# Substitutions in a nanobody against a DUF960 domain-containing protein

The target is a DUF960 domain-containing protein from Butyricicoccus pullicaecorum, and the sequence shown may be one domain of it.

Target sequence: MKPRYITCGIQTTIPPWLQTLLWYMRDSMEVSERDYLQIFHLSCDGDRQRIEHTQEQPEYKHIVTIPGEQPVEVKVYIIEDPDHITMLLADEY

Starting binder, a nanobody (VHH), with each chain numbered sequentially from its first residue: QVQLQESGGGLVQPGGSLRLSCAASGSISGIDDVGWYRQAPGKQREPVAISRKRGLIYYAEPVKGRFTISRDNAQNKVYLQMNSLKPEDTAVYYCWLRPGPGAPDSWGQGTQVTVSS

Co-folded model of the target and the binder:
């Protein structure tokens, strides 16, 4: 299992429970092939956290809306490199 | 299929310099990330330097300040300037190219760098 890292931006912006959920969503994908770039659009749906998880090739889209304290509005990436995997804010890429 | 050809490896004394080159050819759909990895005998392959699509550059801690990655997207080439070489830098160096989503990563065959007196 490759080592996993988060950036300072993730550490300061994404609460730990949400980080855990994003890792789980990536790990539980039911697709023929997992691409190197996983895209998570985090948005507010009232007082709930909406998470839209996509990858470009092959196309995949999964939306989860859950109760959350102070929903976060940001785009997050998980990028797989040959030797490790990193979670980062999209604007850090 | 992208094909990668490394050159510039060889035997050099400690404190010396080498410049590795990597030429990419074939059906290139894009160039998102490029980089250099290395593998010493008995060790796992490790990253050395990665140049990201948007210009962010990563260097492994042991090579910071000594190695410089550069890329020429117009000519599909990647370079690694290696200065102040140490015996610990002895390894096979591999060029790595990530075209983008939906296309597989590509690896070169590797070029040997040996730093010894």

Every structure and every change in binding described here was computed; none was measured in a laboratory.

1. Trial 1 combined two substitutions in the binder: R to Y at position 52, in CDR2, and G to L at position 100, in CDR3. Regarding the target, this variant was predicted to be about as good a binder as the reference, which stayed as it was. R52 had formed a salt bridge with target D81 and lain against target Y93. Y52 kept both neighbors, with a hydrogen bond to D81 in place of the salt bridge. Position 100 only grazed target Y36 before and after. The tyrosine's polar, aromatic side chain probably made up for the lost charge.

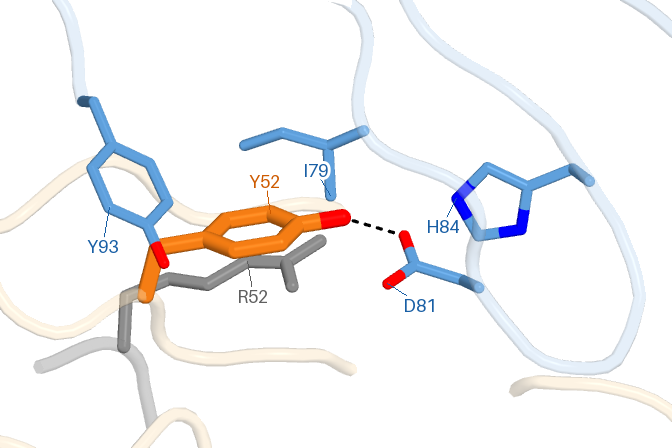
R to Y at binder position 52, with the old side chain in gray, the new one in orange and target residues I79, D81, H84 and Y93 in blue. Throughout, dashed lines are the polar contacts of just the one model drawn; the description keeps to bonds found in a majority of the models.

2. Trial 2 combined I to H at position 50, in CDR2, with G to L at position 100. The pair probably impaired binding, and by a large margin in the prediction, so the reference was kept. I50 had made only slight contact with target D81. The model gave no dependable placement for the variant, so its contacts cannot be compared. Since L100 had been tolerated beside Y52 in trial 1, suspicion falls on the polar histidine replacing a greasy isoleucine, though nothing here isolates it.

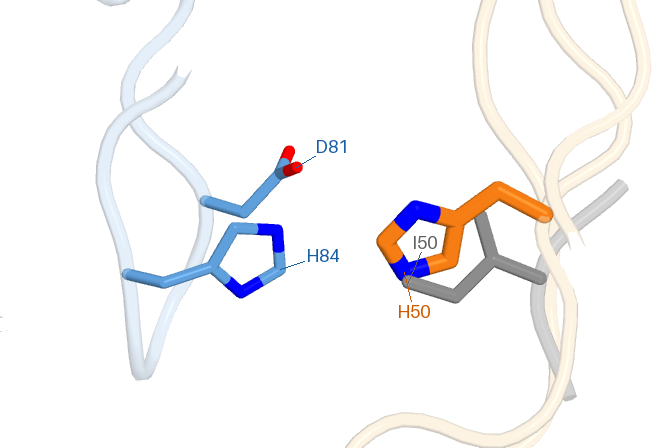
I to H at binder position 50, shown with target residues D81 and H84.

3. Trial 3 combined R to N at position 98, in CDR3, with G to L at position 100. For this variant, the interface with the target was predicted to bind far worse, and neither substitution was carried forward. R98 had been a busy residue: it lay against target Y36, hydrogen-bonded to the backbone of target E80 and formed a salt bridge with target D81. The variant could not be placed reliably. Asparagine is shorter and uncharged, so it cannot form that salt bridge, which is a likely part of the loss.

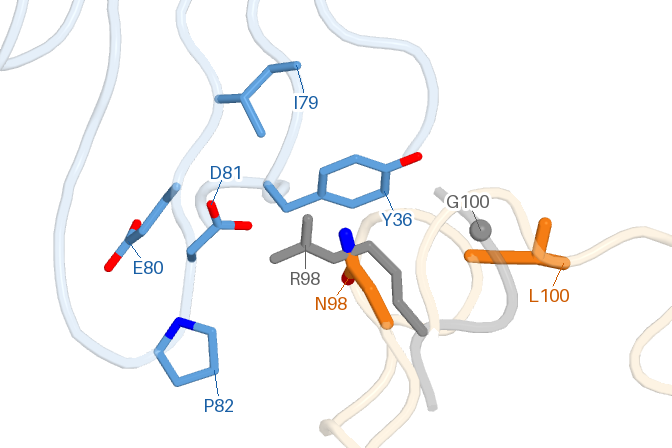
R to N at position 98 and G to L at position 100, with the variant laid onto the earlier design's pose near target residues Y36, I79, E80, D81 and P82.

4. Trial 4 combined I to H at position 50 with R to H at position 98. Regarding the target, this variant was predicted to be a worse binder than the reference, which remained in place. The whole binder settled in a different pose. There H50 lay against target P82, and H98 hydrogen-bonded to target E33, giving up all of R98's contacts with Y36, E80 and D81. Histidine is shorter than arginine and often uncharged, so it was probably a poor stand-in, though the two changes cannot be separated.

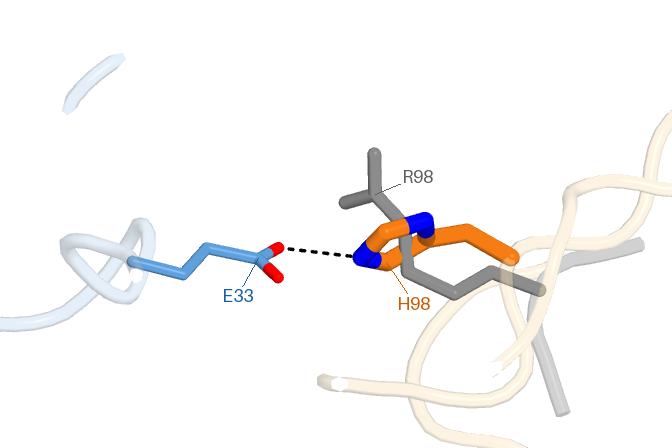
R to H at binder position 98, with the old binder laid onto the new pose, near target residue E33.

5. Trial 5 combined R to K at position 54 with Y to N at position 58, both in CDR2. The pair probably improved binding, according to the prediction, and both substitutions were carried into the reference. K54 rested on target Y93 just as R54 had, keeping its positive charge. Position 58 had no lasting contact with the target in either form. Binder D33, in CDR1, lost its hydrogen bond to Y93. These contacts do not explain the gain, and neither substitution can be credited alone.

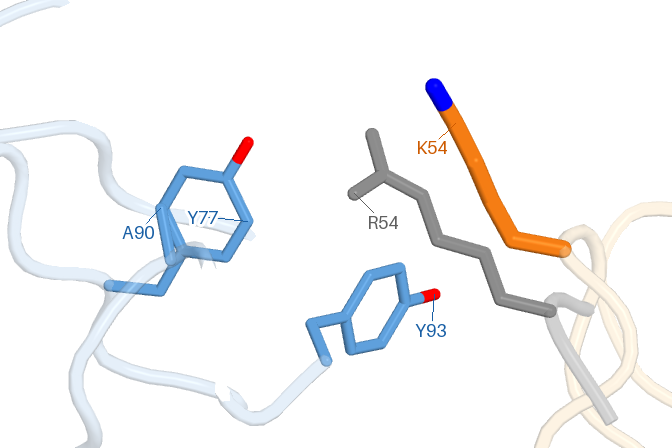
R to K at binder position 54, near target residues Y77, A90 and Y93.

6. Trial 6 combined L to M at position 56, in CDR2, with P to I at position 101, in CDR3. For this variant, the interface with the target was predicted to bind worse, and the reference did not change. L56 had lain against target Y93; M56 touched Y93 and also E92. I101 kept the four target neighbors of P101: D35, Y36, E56 and Q57. On contacts alone the variant looks no poorer, so the cause is unclear. One possibility is that proline's rigidity helps hold the CDR3 loop.

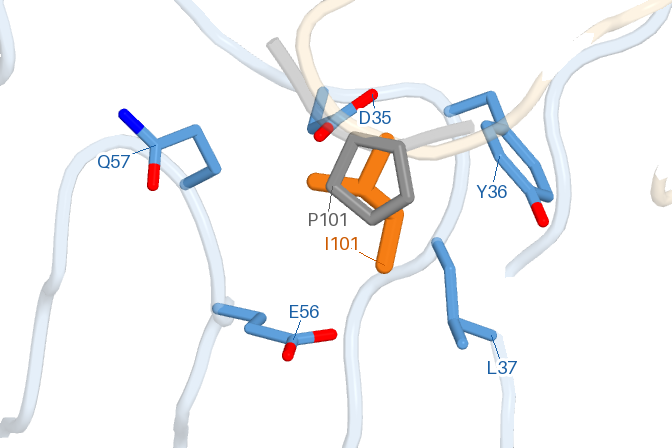
P to I at binder position 101, near target residues D35, Y36, L37, E56 and Q57.

7. Trial 7 combined D to W at position 33, in CDR1, with L to Q at position 56. Regarding the target, this variant was predicted to be a far worse binder than the reference, so both changes were dropped. W33 gained a hydrogen bond to target Y93 and lay against it, where D33 had made only slight contact. Q56, however, lost L56's hold on Y93. Elsewhere, the hydrogen bond from D32 to target Y36 and the salt bridge from R52 to target D81 disappeared, and P101 moved off D35, while the backbone of G102 gained a hydrogen bond to D35. The new contacts probably did not repay the lost ones.

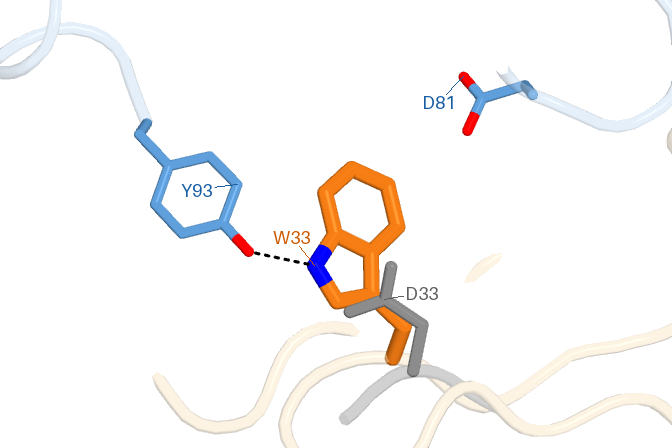
D to W at binder position 33, near target residues D81 and Y93.

8. Trial 8 combined I to P at position 50 with D to S at position 105, in CDR3. The pair probably impaired binding, with a large drop predicted, and the reference stood. Both original residues had made only light contact, I50 with target D81 and D105 with target P82, and both replacements lost it. The wider effects were larger: Y37 lost its hydrogen bond to target D83, L56 left Y93 and P101 left D35. K53 did gain contact with Y93, and the G102 backbone a hydrogen bond to D35. Proline restricts the backbone, which may have disturbed CDR2.

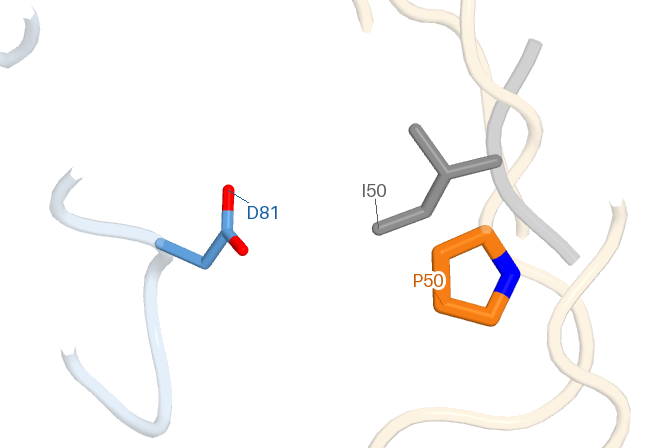
I to P at binder position 50, near target residue D81.

9. Trial 9 combined K to Q at position 53, in CDR2, with P to S at position 101. For this variant, the interface with the target was predicted to bind about equally well, and the reference was left alone. K53 had only brushed target Y93; Q53 lay against it and added a hydrogen bond. S101 kept its contact with target E56 and Q57 and hydrogen-bonded to D35, but no longer lay against Y36. The polar gains probably offset the lost contact with that aromatic ring.

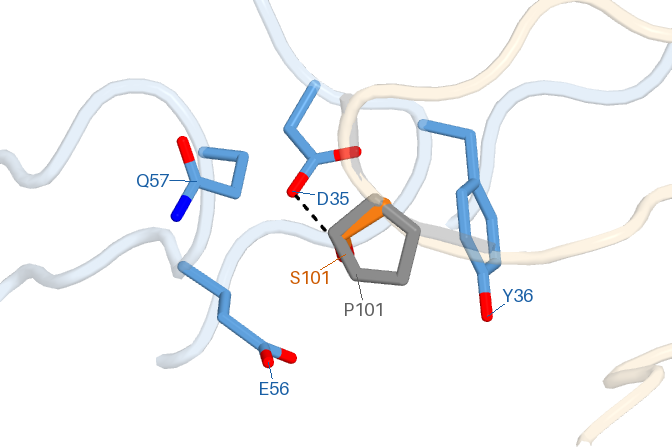
P to S at binder position 101, near target residues D35, Y36, E56 and Q57.

10. Trial 10 combined D to S at position 32, in CDR1, with L to R at position 56. Regarding the target, this variant was predicted to be a better binder than the reference, and both substitutions were carried forward. S32 gave up D32's hydrogen bond to target Y36. R56 reached target E92, lying against it and hydrogen-bonding to its backbone, where L56 had lain against Y93. D33 regained its hydrogen bond to Y93 and now lay against it, while P101 left D35. A positive side chain beside acidic E92 is a sensible match, though the trial does not separate it from the change at 32.

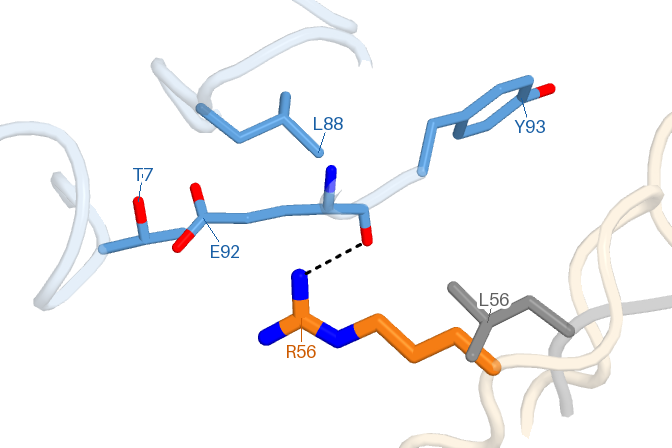
L to R at binder position 56, near target residues T7, L88, E92 and Y93.

11. Trial 11 combined D to T at position 33 with G to Y at position 102, in CDR3. The pair probably impaired binding, again severely in the prediction, and the reference kept D33 and G102. D33 had been hydrogen-bonded to target Y93 and resting on it, while the backbone of G102 hydrogen-bonded to target D35. No trustworthy pose emerged for the variant, so the fate of these contacts is unknown. A bulky tyrosine in place of glycine may have crowded the loop near D35.

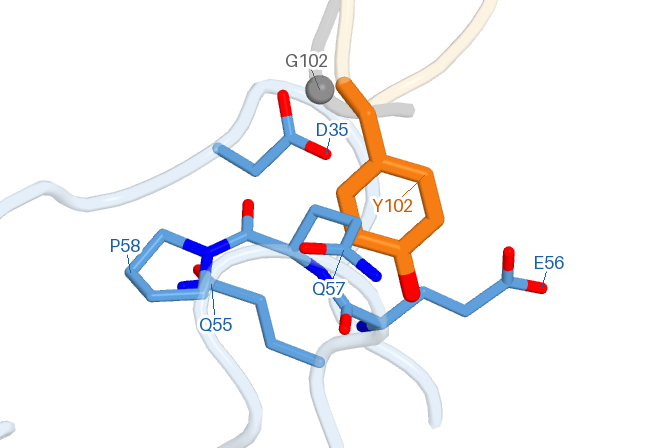
G to Y at binder position 102, with the variant laid onto the earlier design's pose near target residues D35, Q55, E56, Q57 and P58.

12. Trial 12 combined R to S at position 52 with R to W at position 98. For this variant, the interface with the target was predicted to bind far worse, and both arginines stayed in the reference. Each had formed a salt bridge with target D81; R52 also lay against Y93, while R98 touched Y36 and hydrogen-bonded to the backbone of E80. The variant's position on the target was too uncertain to read. Removing both positive charges facing D81 is a likely reason for the drop.

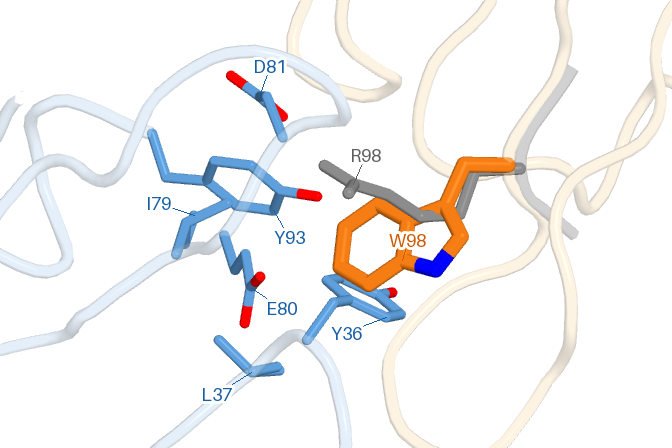
R to W at binder position 98, with the variant laid onto the earlier design's pose near target residues Y36, L37, I79, E80, D81 and Y93.

13. Trial 13 combined R to Y at position 52 with P to A at position 99, in CDR3. Regarding the target, this variant was predicted to be a better binder than the reference, and it took that place with both substitutions. Y52 exchanged R52's salt bridge with target D81 for a hydrogen bond, lay against D81 and kept its contact with Y93. Position 99 had no lasting target contact before or after. Y52 had only matched the reference in trial 1, with a different partner and background, so the source of this gain remains open.

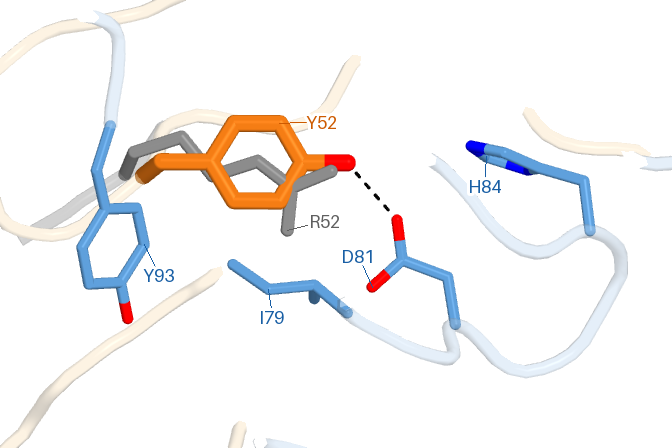
R to Y at binder position 52, near target residues I79, D81, H84 and Y93.

14. Trial 14 combined R to K at position 56 with G to N at position 102. The pair probably impaired binding, and the predicted loss was large, so neither was kept. K56 held the same neighbors as R56, target E92 and Y93. N102 preserved the backbone hydrogen bond to D35 and added contact with Q57 and P58. P101 gained Q57 but lost Y36, and D33 no longer lay against Y93. These modest shifts do not fully account for so large a drop; the added bulk at 102 is a possible factor.

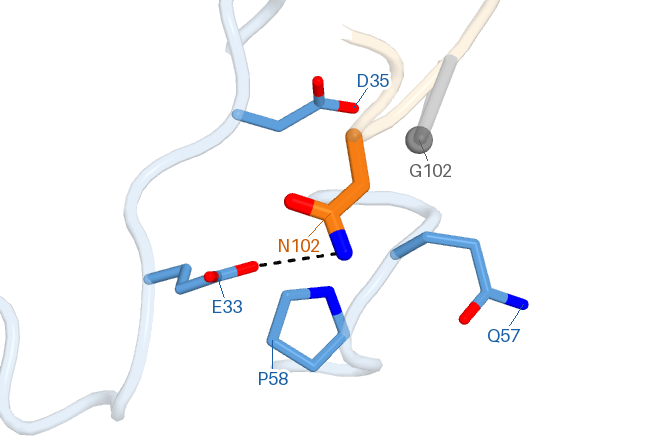
G to N at binder position 102, near target residues E33, D35, Q57 and P58.

15. Trial 15 combined G to P at position 102 with D to V at position 105. For this variant, the interface with the target was predicted to bind far worse, and the reference was retained. P102 touched target Q57 but lost the backbone hydrogen bond to D35. P101 came away from Y36 and E56, although A103 picked up Y36. V105 lost the slight contact D105 had made with P82, and D33 now sat near D81, a like charge. Proline has no backbone N–H and is rigid, which probably suited this stretch of CDR3 poorly.

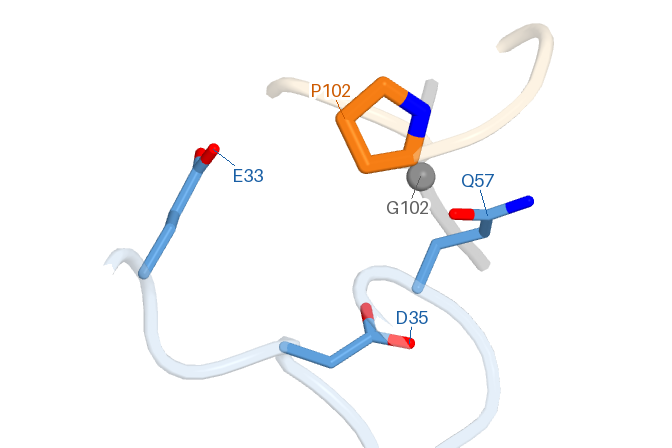
G to P at binder position 102, near target residues E33, D35 and Q57.

16. Trial 16 combined R to Y at position 56 with P to R at position 101. Regarding the target, this variant was predicted to be a far worse binder than the reference, which was not altered. Y56 kept contact with target Y93 but lost E92. R101 formed a salt bridge with target E56, yet no longer lay against Y36, and the G102 backbone lost its hydrogen bond to D35. The new charge pairing was reasonable chemistry, but probably did not compensate for what was lost around it.

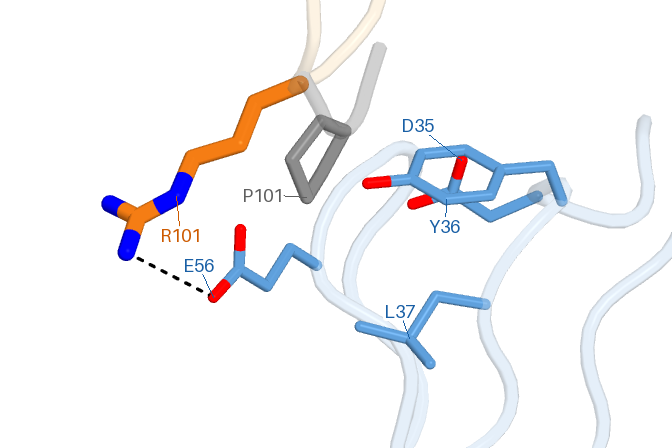
P to R at binder position 101, near target residues D35, Y36, L37 and E56.

17. Trial 17 combined S to W at position 32 with Y to F at position 52. The pair probably impaired binding, heavily so in the prediction, and S32 and Y52 were kept. S32 had only skimmed target Y36 and Y93, whereas Y52 had hydrogen-bonded to D81 and lain against D81 and Y93. The model did not settle on a believable pose. Phenylalanine lacks tyrosine's hydroxyl and cannot make that side-chain hydrogen bond to D81, a probable contributor alongside the much larger residue at 32.

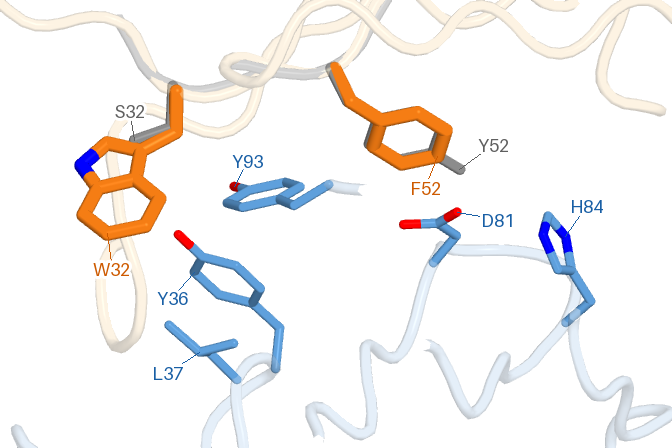
Y to F at position 52 and S to W at position 32, with the variant laid onto the earlier design's pose near target residues Y36, L37, D81, H84 and Y93.

18. Trial 18 combined Y to M at position 52 with K to I at position 53. For this variant, the interface with the target was predicted to bind far worse, and neither change was adopted. Y52 had served D81 and Y93 as before, and K53 had lain against Y93. Here too the placement was too unsure to compare contacts. Both replacements are greasy and cannot offer a side-chain hydrogen bond, which probably suits a surface containing acidic D81 badly.

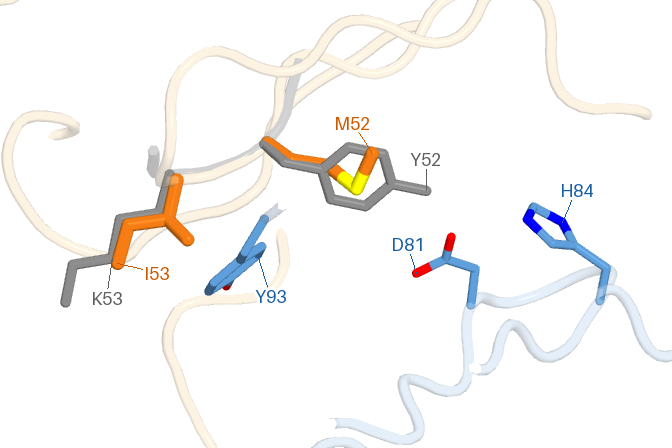
Y to M at position 52 and K to I at position 53, with the variant laid onto the earlier design's pose near target residues D81, H84 and Y93.

The best design overall was therefore the one from trial 13, which carries R52Y, R54K, L56R, Y58N, D32S and P99A relative to the start. It was predicted to bind far better than the starting nanobody, with a confidently modelled interface.

Final binder sequence: QVQLQESGGGLVQPGGSLRLSCAASGSISGISDVGWYRQAPGKQREPVAISYKKGRINYAEPVKGRFTISRDNAQNKVYLQMNSLKPEDTAVYYCWLRAGPGAPDSWGQGTQVTVSS

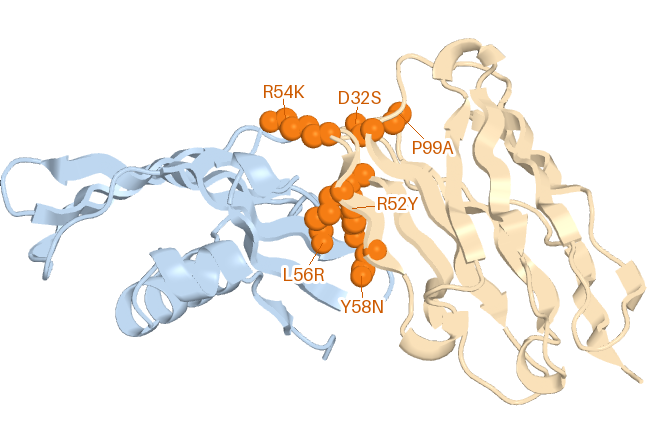
The whole final complex, with the target in pale blue, the binder in pale orange and the side chains that differ from the start as orange spheres.

What this target wants, as far as the predictions go, is a binder that answers its acidic residues and its exposed aromatic rings together. At D81, they favor R98, which also reaches Y36 and the backbone of E80; asparagine, histidine and tryptophan all fared worse there, though always with a partner change. Position 52 also faces D81 and Y93, and wants a side chain that can both hydrogen-bond and lie against the ring. Arginine and tyrosine served; serine, phenylalanine and methionine appeared only in much weaker variants.

Around Y93 and E92, the predictions favor D33, a positive residue at 54 and arginine at 56. Lysine at 56 kept arginine's contacts, so the failure of that variant may belong to its partner at 102. Position 53 tolerated glutamine but not, in its one pairing, isoleucine.

Near D35, Y36 and E56, CDR3 seems to want P101 and a small, flexible G102, whose backbone can reach D35. Serine at 101 was tolerated; isoleucine and arginine came with losses, as did tyrosine, asparagine and proline at 102. I50 is best left alone, since histidine and proline both accompanied losses. Y37, P47, W96 and W107, never varied here, cover P82 and D83 in the final model. Above all, the predictions advise against trading polar or charged contacts with D81 for purely greasy ones, and against counting a new contact as a gain before checking what its neighbors have lost.